# Editing a nanobody against a DUF2087 protein

The target is a DUF2087 domain-containing protein from Clostridia, possibly a single domain of it: MLFERGLAMIKDKYKVTKEESEKVFINYFKVENGNEILSTLPSKEKKKVIVLKYIMKNFEASKKYDYKQINRKLKEIYSDYATIRRHLIDYGFMERTRDCKYYWVNERM

The starting binder is a 115-residue nanobody: QVQLVESGGALVQPGGSLRLSCAASGFTGRILIMRWYRQAPGKEREWVAGMYAKLNKISYEDSVKGRFTISRDDARNTVYLQMNSLKPEDTAVYYCNVLSWDDYWGQGTQVTVSS

The two are predicted to dock like this:
């Protein structure tokens, strides 16, 4: 039930224009020394989903990440990386094992 | 249909120069956020340079600063990467990327720096 909510919202609801996605990137990310860093997490759902989609570009579709690996990658992007990690699962961008040891890209998107 | 096509990759000696091109077609309007990535054999794809037009910002990975320059020709809808003082560690397949929801990538162009 919960995982269907996130996937259904992404798959069917959000048609994002190039202009919208660029505006969200410009407003919410900084570029420092080659890093695209999130300044703040948007409160509005469409903007939040766009931010999460941009964050997913740091992950390879064929790779599994252990808990240390995913946290290290997310920490480089946003200081509250645990919130980002939870959102990536909740919105269906990533999947994980029940024991939270491994994470991977949800390719059903 | 959106398409990105890289060109200009070649075999070059250390200290040499190359100019890569990324020709974009099928976009409605101006390309505002464009990045160059590279991938060496056995390594993860890494960011090299980014052009963020509305932020009026160009940014480079530390190891290429001062050697690589990103630029744009709006009339041709083409983005360039000028690579000077090339080193063997610059050997990789180079990709251009337009940052968007759908995430557009070219097929890559091979740069080999070797004597």
């Amino acid at each position: 039930m919960l995982f269907e909510r996130g996937l259904a919202m992404i798959k069917d609801k959000y048609k994002v224009t190039k202009e919208e996605s660029e505006k969200v990137f410009i407003n919410y990310f900084k570029v420092e020394n080659g890093n695209e860093i999130l300044s703040t997490l948007p409160s509005k759902e469409k903007k939040k989903v766009i931010v999460l989609k941009y964050i997913m570009k740091n992950f390879e579709a064929s790779k599994k990440y252990d808990y240390k690996q995913i946290n290290r990658k997310l920490k480089e992007i946003y200081s509250d990386y645990a919130t980002i990690r939870r959102h990536l699962i909740d919105y269906g961008f990533m999947e994980r094992t029940r024991d939270c040891k491994y994470y991977w890209v949800n390719e059903r998107m | 249909q959106v398409q990105l096509v890289e060109s200009g990759g070649a075999l070059v000696q250390p200290g040499g120069s190359l100019r890569l091109s990324c020709a974009a077609s099928g976009f409605t309007g101006r390309i505002l956020i464009m990045r160059w990535y590279r991938q060496a054999p056995g390594k993860e794809r890494e960011w090299v340079a980014g052009m963020y037009a509305k932020l009026n910002k160009i940014s480079y990975e530390d190891s290429v600063k001062g050697r690589f320059t990103i630029s744009r020709d709006d009339a041709r809808n083409t983005v360039y990467l000028q690579m000077n003082s090339l080193k063997p560690e610059d050997t990789a397949v180079y990709y251009c990327n337009v940052l968007s929801w759908d995430d557009y990538w070219g097929q890559g162009t091979q740069v080999t720096v070797s004597s």

The site includes helical target residues such as Lys18, Glu22, Phe25, Ile50, Lys53, Tyr54 and Lys57, along with Val31 and Glu36 on strands and the loop between them. The nanobody meets it with its three binding loops (CDR1, CDR2 and CDR3) and some framework. Numbering runs sequentially along each chain, without an antibody scheme.

Every structure and change in binding here is computed, not measured. All edits are to the binder, and the baseline is the best design so far.

## Round 1

The binder bearing tyrosine 52 to aspartate (CDR2) and tryptophan 101 to tyrosine (CDR3) is predicted to stick worse than the baseline. Tyr52 packs on target Phe25 and Val31 and hydrogen-bonds to Glu36, which aspartate might repel. Trp101 rests against target Val16, Val49, Ile50 and Lys53. The variant has no reliable pose, so its contacts are unknown.

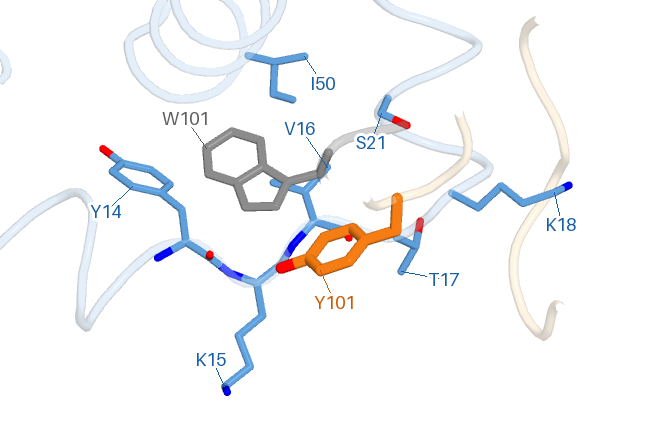
Tryptophan 101 to tyrosine, overlaid on the earlier pose near target Val16 and Ile50, with the old side chain gray, the new orange and target residues blue. Dashes in these pictures mark polar contacts in a single prediction; only those that persist from model to model count as bonds in the text.

## Round 2

Think of arginine 30 to lysine and arginine 35 to tyrosine, both in CDR1, as a predicted downgrade to binding. Arg30's backbone hydrogen-bonds to target Lys18, and Arg35 forms a salt bridge with Glu36. The variant's placement is uncertain, but neutral tyrosine cannot supply that charge pair.

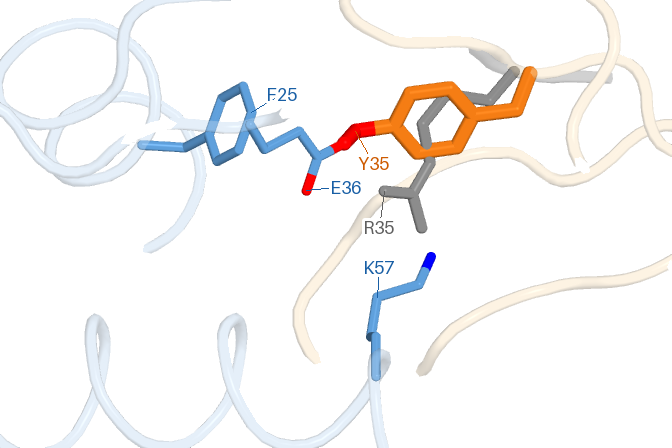
Arginine 35 to tyrosine, with target Phe25, Glu36 and Lys57.

## Round 3

With isoleucine 33 to valine (CDR1) and aspartate 103 to asparagine (CDR3) in place, predicted binding rises sharply. The smaller Val33 keeps target Phe25 but leaves Glu22. Asn103 still leans on Lys57, without the salt bridge.

The pose shifts too. Binder Arg30 moves its backbone hydrogen bond from Lys18 to Glu22 and adds a salt bridge there, while binder Leu32 reaches Phe25 and Leu99 leaves Tyr54. Framework Glu44 escapes the like charge of target Glu60. This reseating may explain the gain, though neither edit can be credited alone. Both join the baseline.

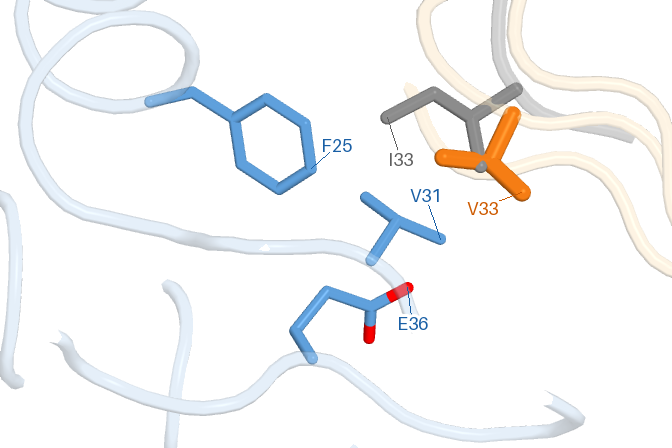
Isoleucine 33 to valine near target Phe25 and Val31, with the old binder overlaid on the new pose.

## Round 4

The binder bearing leucine 32 to arginine (CDR1) and serine 59 to glycine (CDR2) is expected to stick far worse than the baseline. Leu32 nestles against target Glu22, Phe25 and Tyr54, whereas Ser59 only grazes Asn33. No dependable pose emerges; a charge may sit poorly against those aromatic rings.

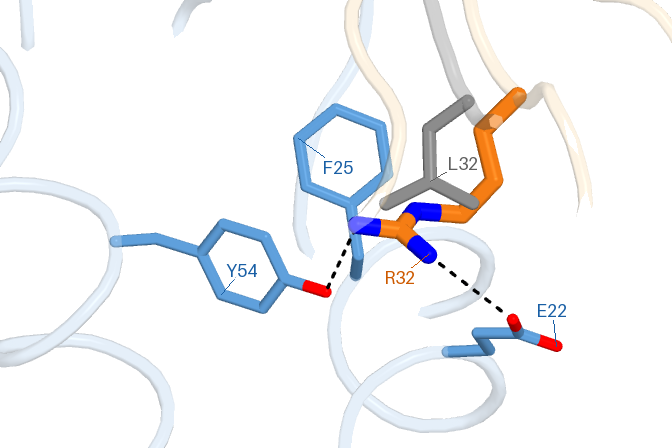
Leucine 32 to arginine, with target Glu22, Phe25 and Tyr54.

## Round 5

Aspartate 102 to valine and asparagine 103 to proline, both in CDR3, amount to a large downgrade in modelled binding. Asp102 pairs with target Lys53, and Asn103 lies against Lys57. Valine removes the charge and proline restricts the backbone, either of which could explain why the variant's pose is unresolved.

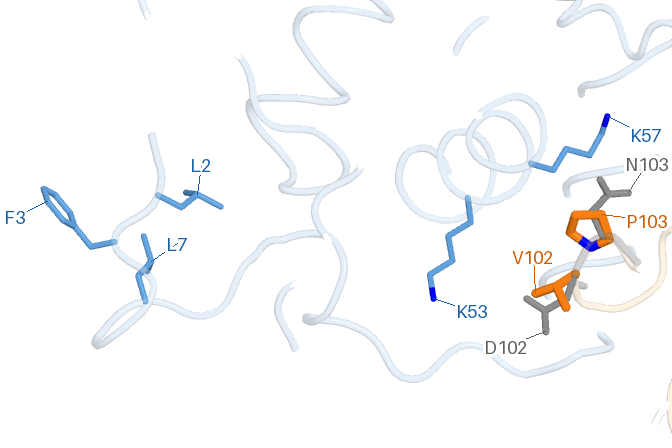
Aspartate 102 to valine and asparagine 103 to proline, with target Lys53 and Lys57.

## Round 6

With leucine 55 to arginine (CDR2) and tryptophan 101 to tyrosine in place, computed binding falls steeply. Neither residue at 55 holds a steady target contact. Trp101 packs among target Leu7, Ile10, Ser21, Ile50, Lys53 and Tyr54, with a backbone hydrogen bond to Lys53, but Tyr101 reaches only Lys18 and Ser21. Binder Arg30 loses its salt bridge and Arg35 its hold on the target loop, despite new packing by Leu32 and Leu99. The smaller, more polar ring seems to fill this pocket poorly.

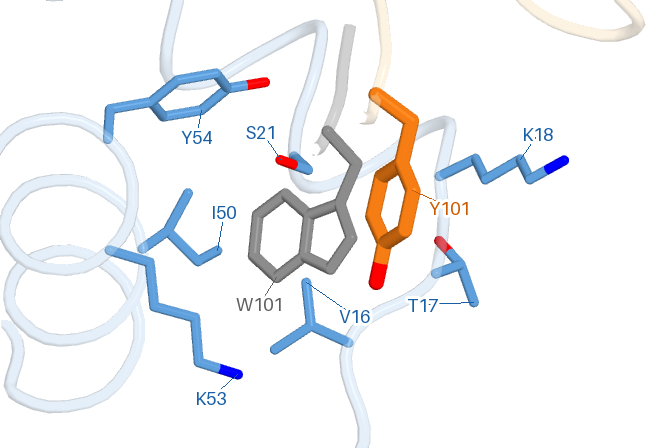
Tryptophan 101 to tyrosine, with target Lys18, Ser21, Ile50 and Tyr54.

## Round 7

The binder bearing tryptophan 101 to phenylalanine and asparagine 103 to aspartate is predicted to stick much worse than the baseline. Phenylalanine offers the pocket less surface than tryptophan, and aspartate restores the original charge beside target Lys57. Without a trustworthy pose, their effects cannot be separated.

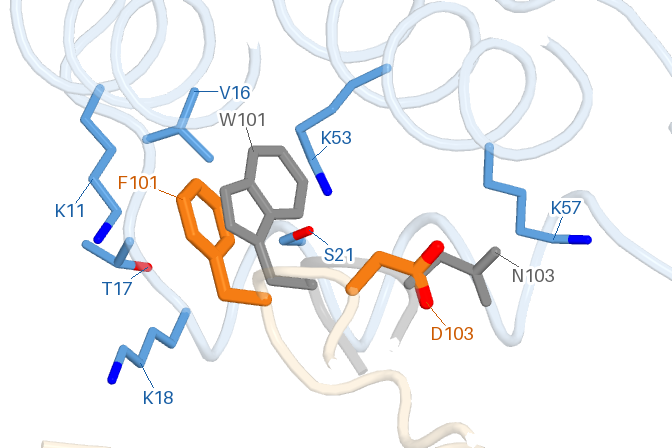
Tryptophan 101 to phenylalanine and asparagine 103 to aspartate, with target Ser21, Lys53 and Lys57.

## Round 8

Think of leucine 99 to isoleucine and serine 100 to aspartate, both in CDR3, as a major predicted downgrade. Leu99 fits against target Phe25, Glu36 and Lys57, and Ser100 brushes Tyr54. The variant cannot be placed reliably. Isoleucine's branch near the backbone, or the new charge, may disturb the loop.

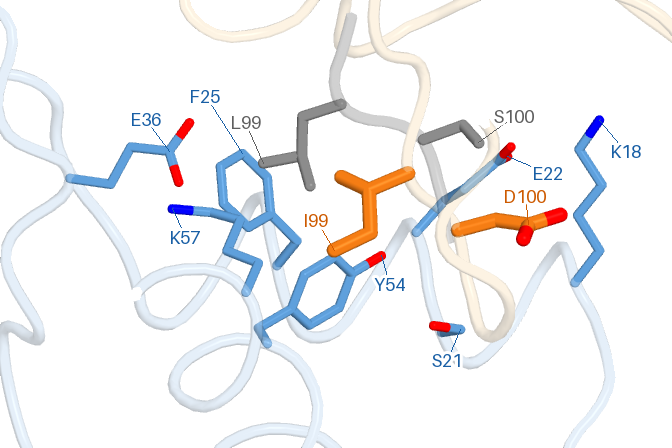
Leucine 99 to isoleucine and serine 100 to aspartate, with target Phe25, Tyr54 and Lys57.

## Round 9

With arginine 30 to phenylalanine and tryptophan 101 to valine in place, expected binding drops a long way. Phenylalanine cannot reproduce Arg30's salt bridge to target Glu22, and valine is probably too short to span the pocket. The modelling leaves the new contacts unsettled.

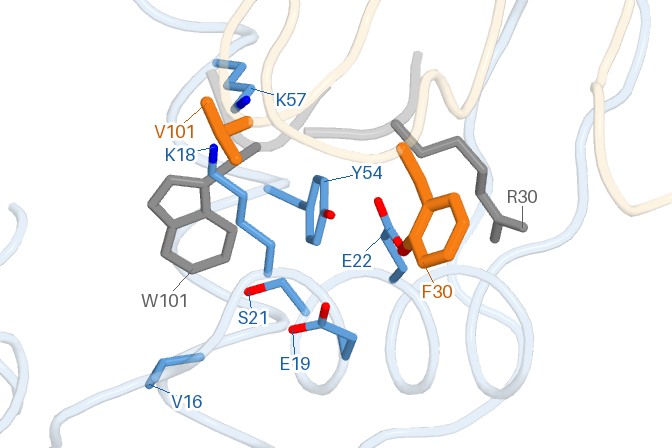
Arginine 30 to phenylalanine and tryptophan 101 to valine, with target Ser21, Glu22 and Tyr54.

## Round 10

The binder bearing arginine 35 to glutamine and asparagine 103 to glycine is modelled as sticking far worse than the baseline. Arg35, though near the positive target Lys57, packs on Gly34, hydrogen-bonds to Asn35's backbone and pairs with Glu36. Glutamine is shorter and uncharged, and glycine has no side chain to lay against Lys57. Both may contribute, but the pose is uncertain.

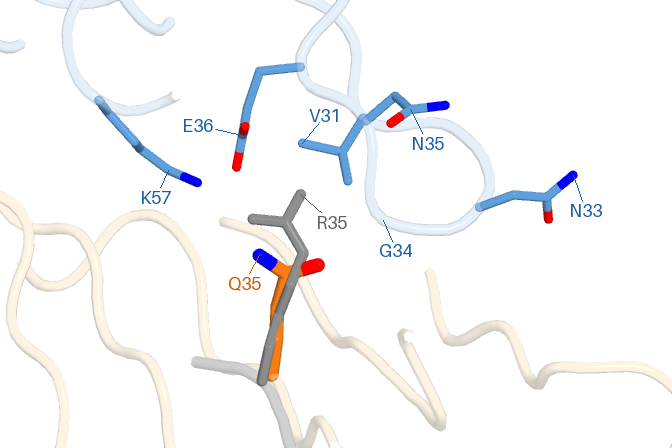
Arginine 35 to glutamine, with target Gly34, Asn35 and Glu36.

## Round 11

Threonine 28 to histidine (CDR1) and arginine 35 to isoleucine make a severe downgrade to predicted binding. Thr28 hydrogen-bonds to target Lys18 through both backbone and side chain, a fit that histidine may upset. Isoleucine's side chain offers neither charge nor hydrogen bonds to Glu36 and its loop. No convincing pose is found.

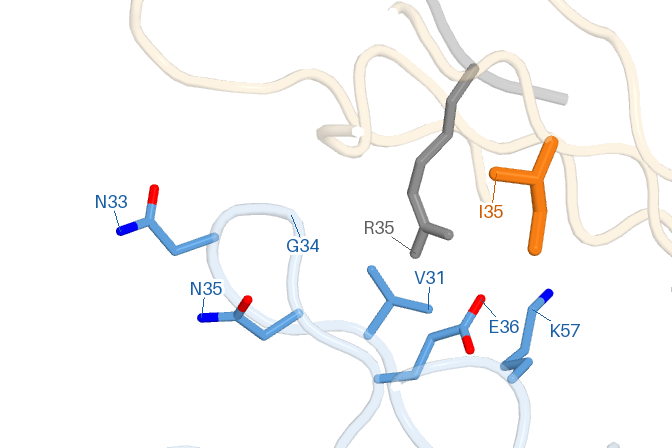
Arginine 35 to isoleucine, with target Gly34, Asn35 and Glu36.

## Round 12

With glycine 29 to serine (CDR1) and leucine 55 to arginine in place, predicted binding rises. Ser29, like glycine, only skims target Lys18 and Glu22, and position 55 still has no lasting contact. Binder Arg30 even loses its salt bridge to Glu22, so the contacts do not explain the gain. Both edits enter the baseline. Since Arg55 is tolerated here, Tyr101 becomes the likelier cause of the loss in round 6.

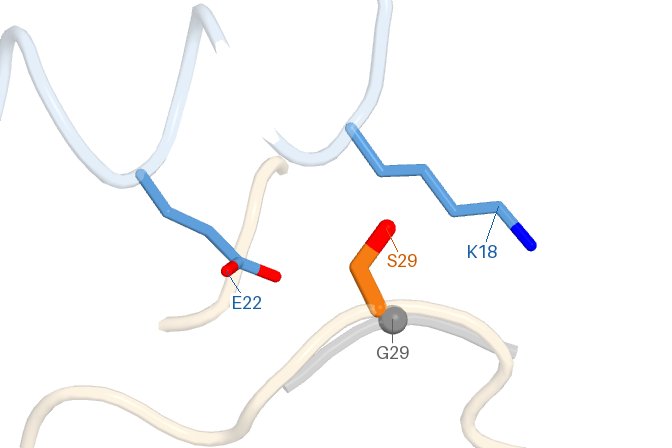
Glycine 29 to serine, with target Lys18 and Glu22.

## Round 13

The binder bearing serine 100 to valine and tryptophan 101 to asparagine is expected to stick much worse than the baseline. Ser100 lightly touches target Tyr54, while Trp101 now packs against Lys11, Ser21, Ile50, Lys53 and Tyr54. The variant's pose is unreliable, but a small polar amide seems a poor substitute for that broad ring.

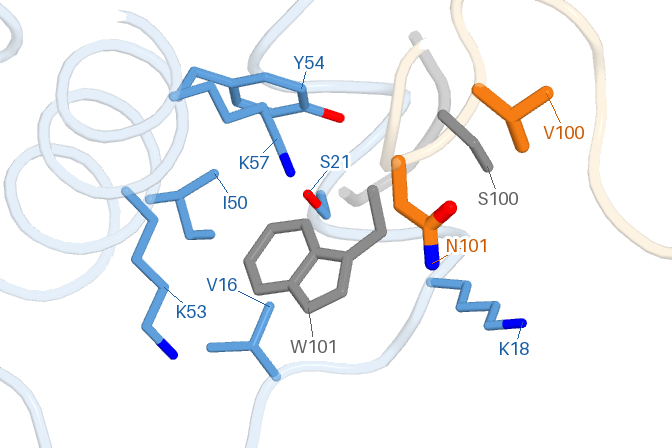
Serine 100 to valine and tryptophan 101 to asparagine, with target Ile50, Lys53 and Tyr54.

## Round 14

Think of isoleucine 58 to leucine (CDR2) and tryptophan 101 to tyrosine as a large computed downgrade. Position 58 stays without a steady target contact. Tyr101 again settles on target Lys18 and Ser21, abandoning Ile50, Lys53 and Tyr54, and its backbone bonds to Lys57 instead. Binder Thr28, Arg30 and Arg35 lose contacts, and gains at target Ile26 and Lys57 evidently do not compensate. The echo of round 6 points to tyrosine.

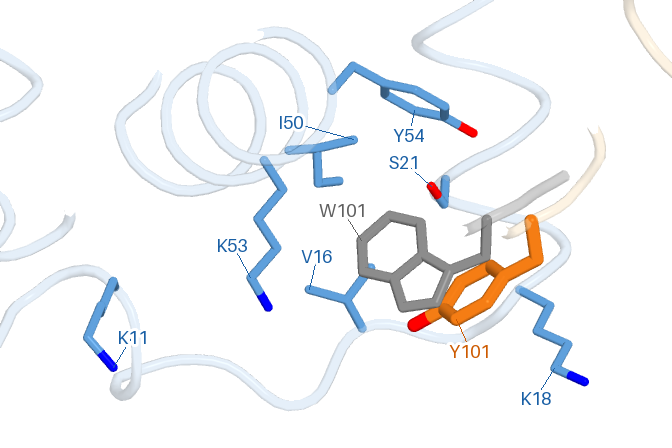
Tryptophan 101 to tyrosine, with target Lys18, Ser21, Ile50 and Lys53.

## Round 15

With leucine 32 to aspartate and serine 59 to arginine in place, modelled binding falls sharply. Aspartate brings charge to where Leu32 meets target Phe25 and Tyr54, and arginine adds bulk beside Asn33. The pose is in doubt, but together with round 4 this suggests that position 32 suits a nonpolar residue.

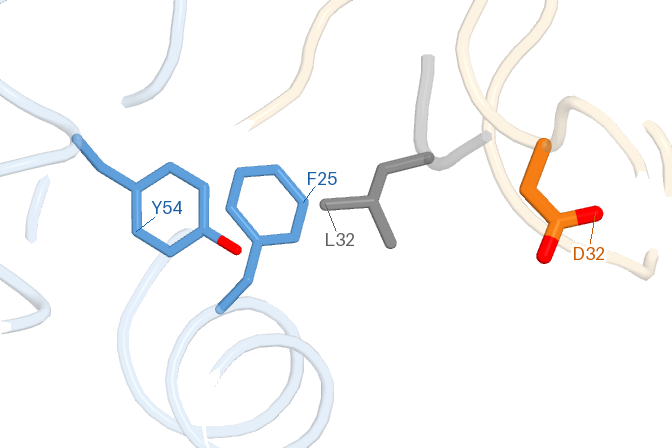
Leucine 32 to aspartate, overlaid on the earlier pose near target Phe25 and Tyr54.

## Round 16

The binder bearing arginine 35 to glutamine and tyrosine 52 to valine is predicted to stick far worse than the baseline. Arg35 now hydrogen-bonds to the backbones of target Glu32, Asn33 and Asn35 while pairing with Glu36, and Tyr52 covers Val31. Both replacements may fall short of these partners, though no firm pose confirms it.

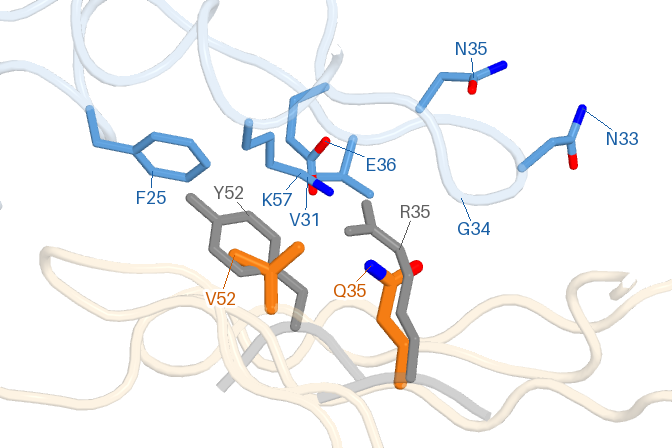
Arginine 35 to glutamine and tyrosine 52 to valine, with target Val31, Asn33 and Glu36.

## Round 17

Serine 100 to leucine and tryptophan 101 to leucine are a steep downgrade to expected binding. The first adds bulk beside target Tyr54, and the second removes the flat ring from against Ile50 and Lys53. The variant finds no credible pose, and hydrophobicity alone appears insufficient here.

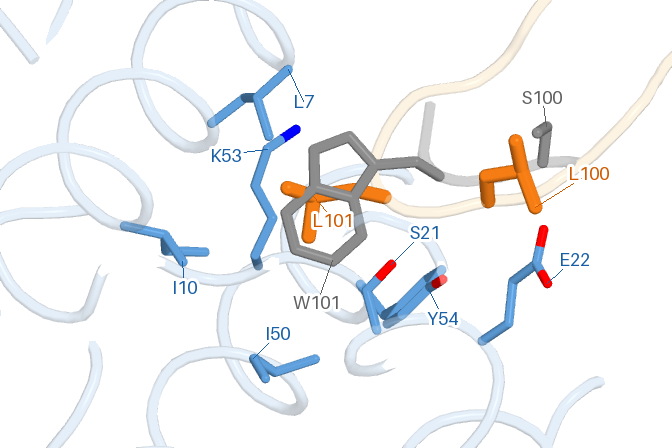
Serine 100 to leucine and tryptophan 101 to leucine, with target Ile50, Lys53 and Tyr54.

## What this target wants

The best design comes from round 12 and carries Ser29, Val33, Arg55 and Asn103: QVQLVESGGALVQPGGSLRLSCAASGFTSRILVMRWYRQAPGKEREWVAGMYAKRNKISYEDSVKGRFTISRDDARNTVYLQMNSLKPEDTAVYYCNVLSWDNYWGQGTQVTVSS

It is predicted to bind far better than the start, with moderate confidence in the interface.

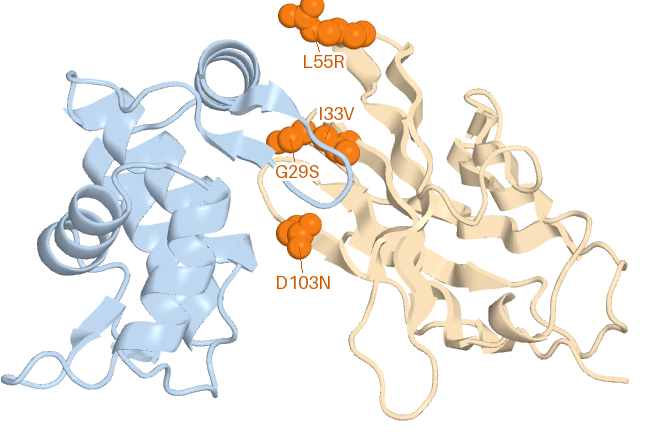
The final complex, with the target pale blue, the binder pale orange and changed side chains as orange spheres.

Because edits came in pairs, preferences at single positions are inferences. The predictions favor tryptophan at binder position 101, against target Ile50, Lys53 and Tyr54, and arginine at 35, reaching Glu36 and the neighboring loop backbone. Every variant replacing either fares worse.

They also favor nonpolar Leu32, Val33 and Leu99 around target Phe25, and Tyr52 over Val31. At the edges, binder Thr28 and Arg30 hydrogen-bond to Lys18 and Glu22, Asp102 pairs with Lys53, and neutral Asn103 rests on Lys57. Framework Tyr37 and Trp47 hold the target loop.

The modelling argues against smaller residues at 101, uncharged ones at 35, charge at 32, and bulk or charge at 100. An extra salt bridge is no guarantee either, since both predicted improvements give one up.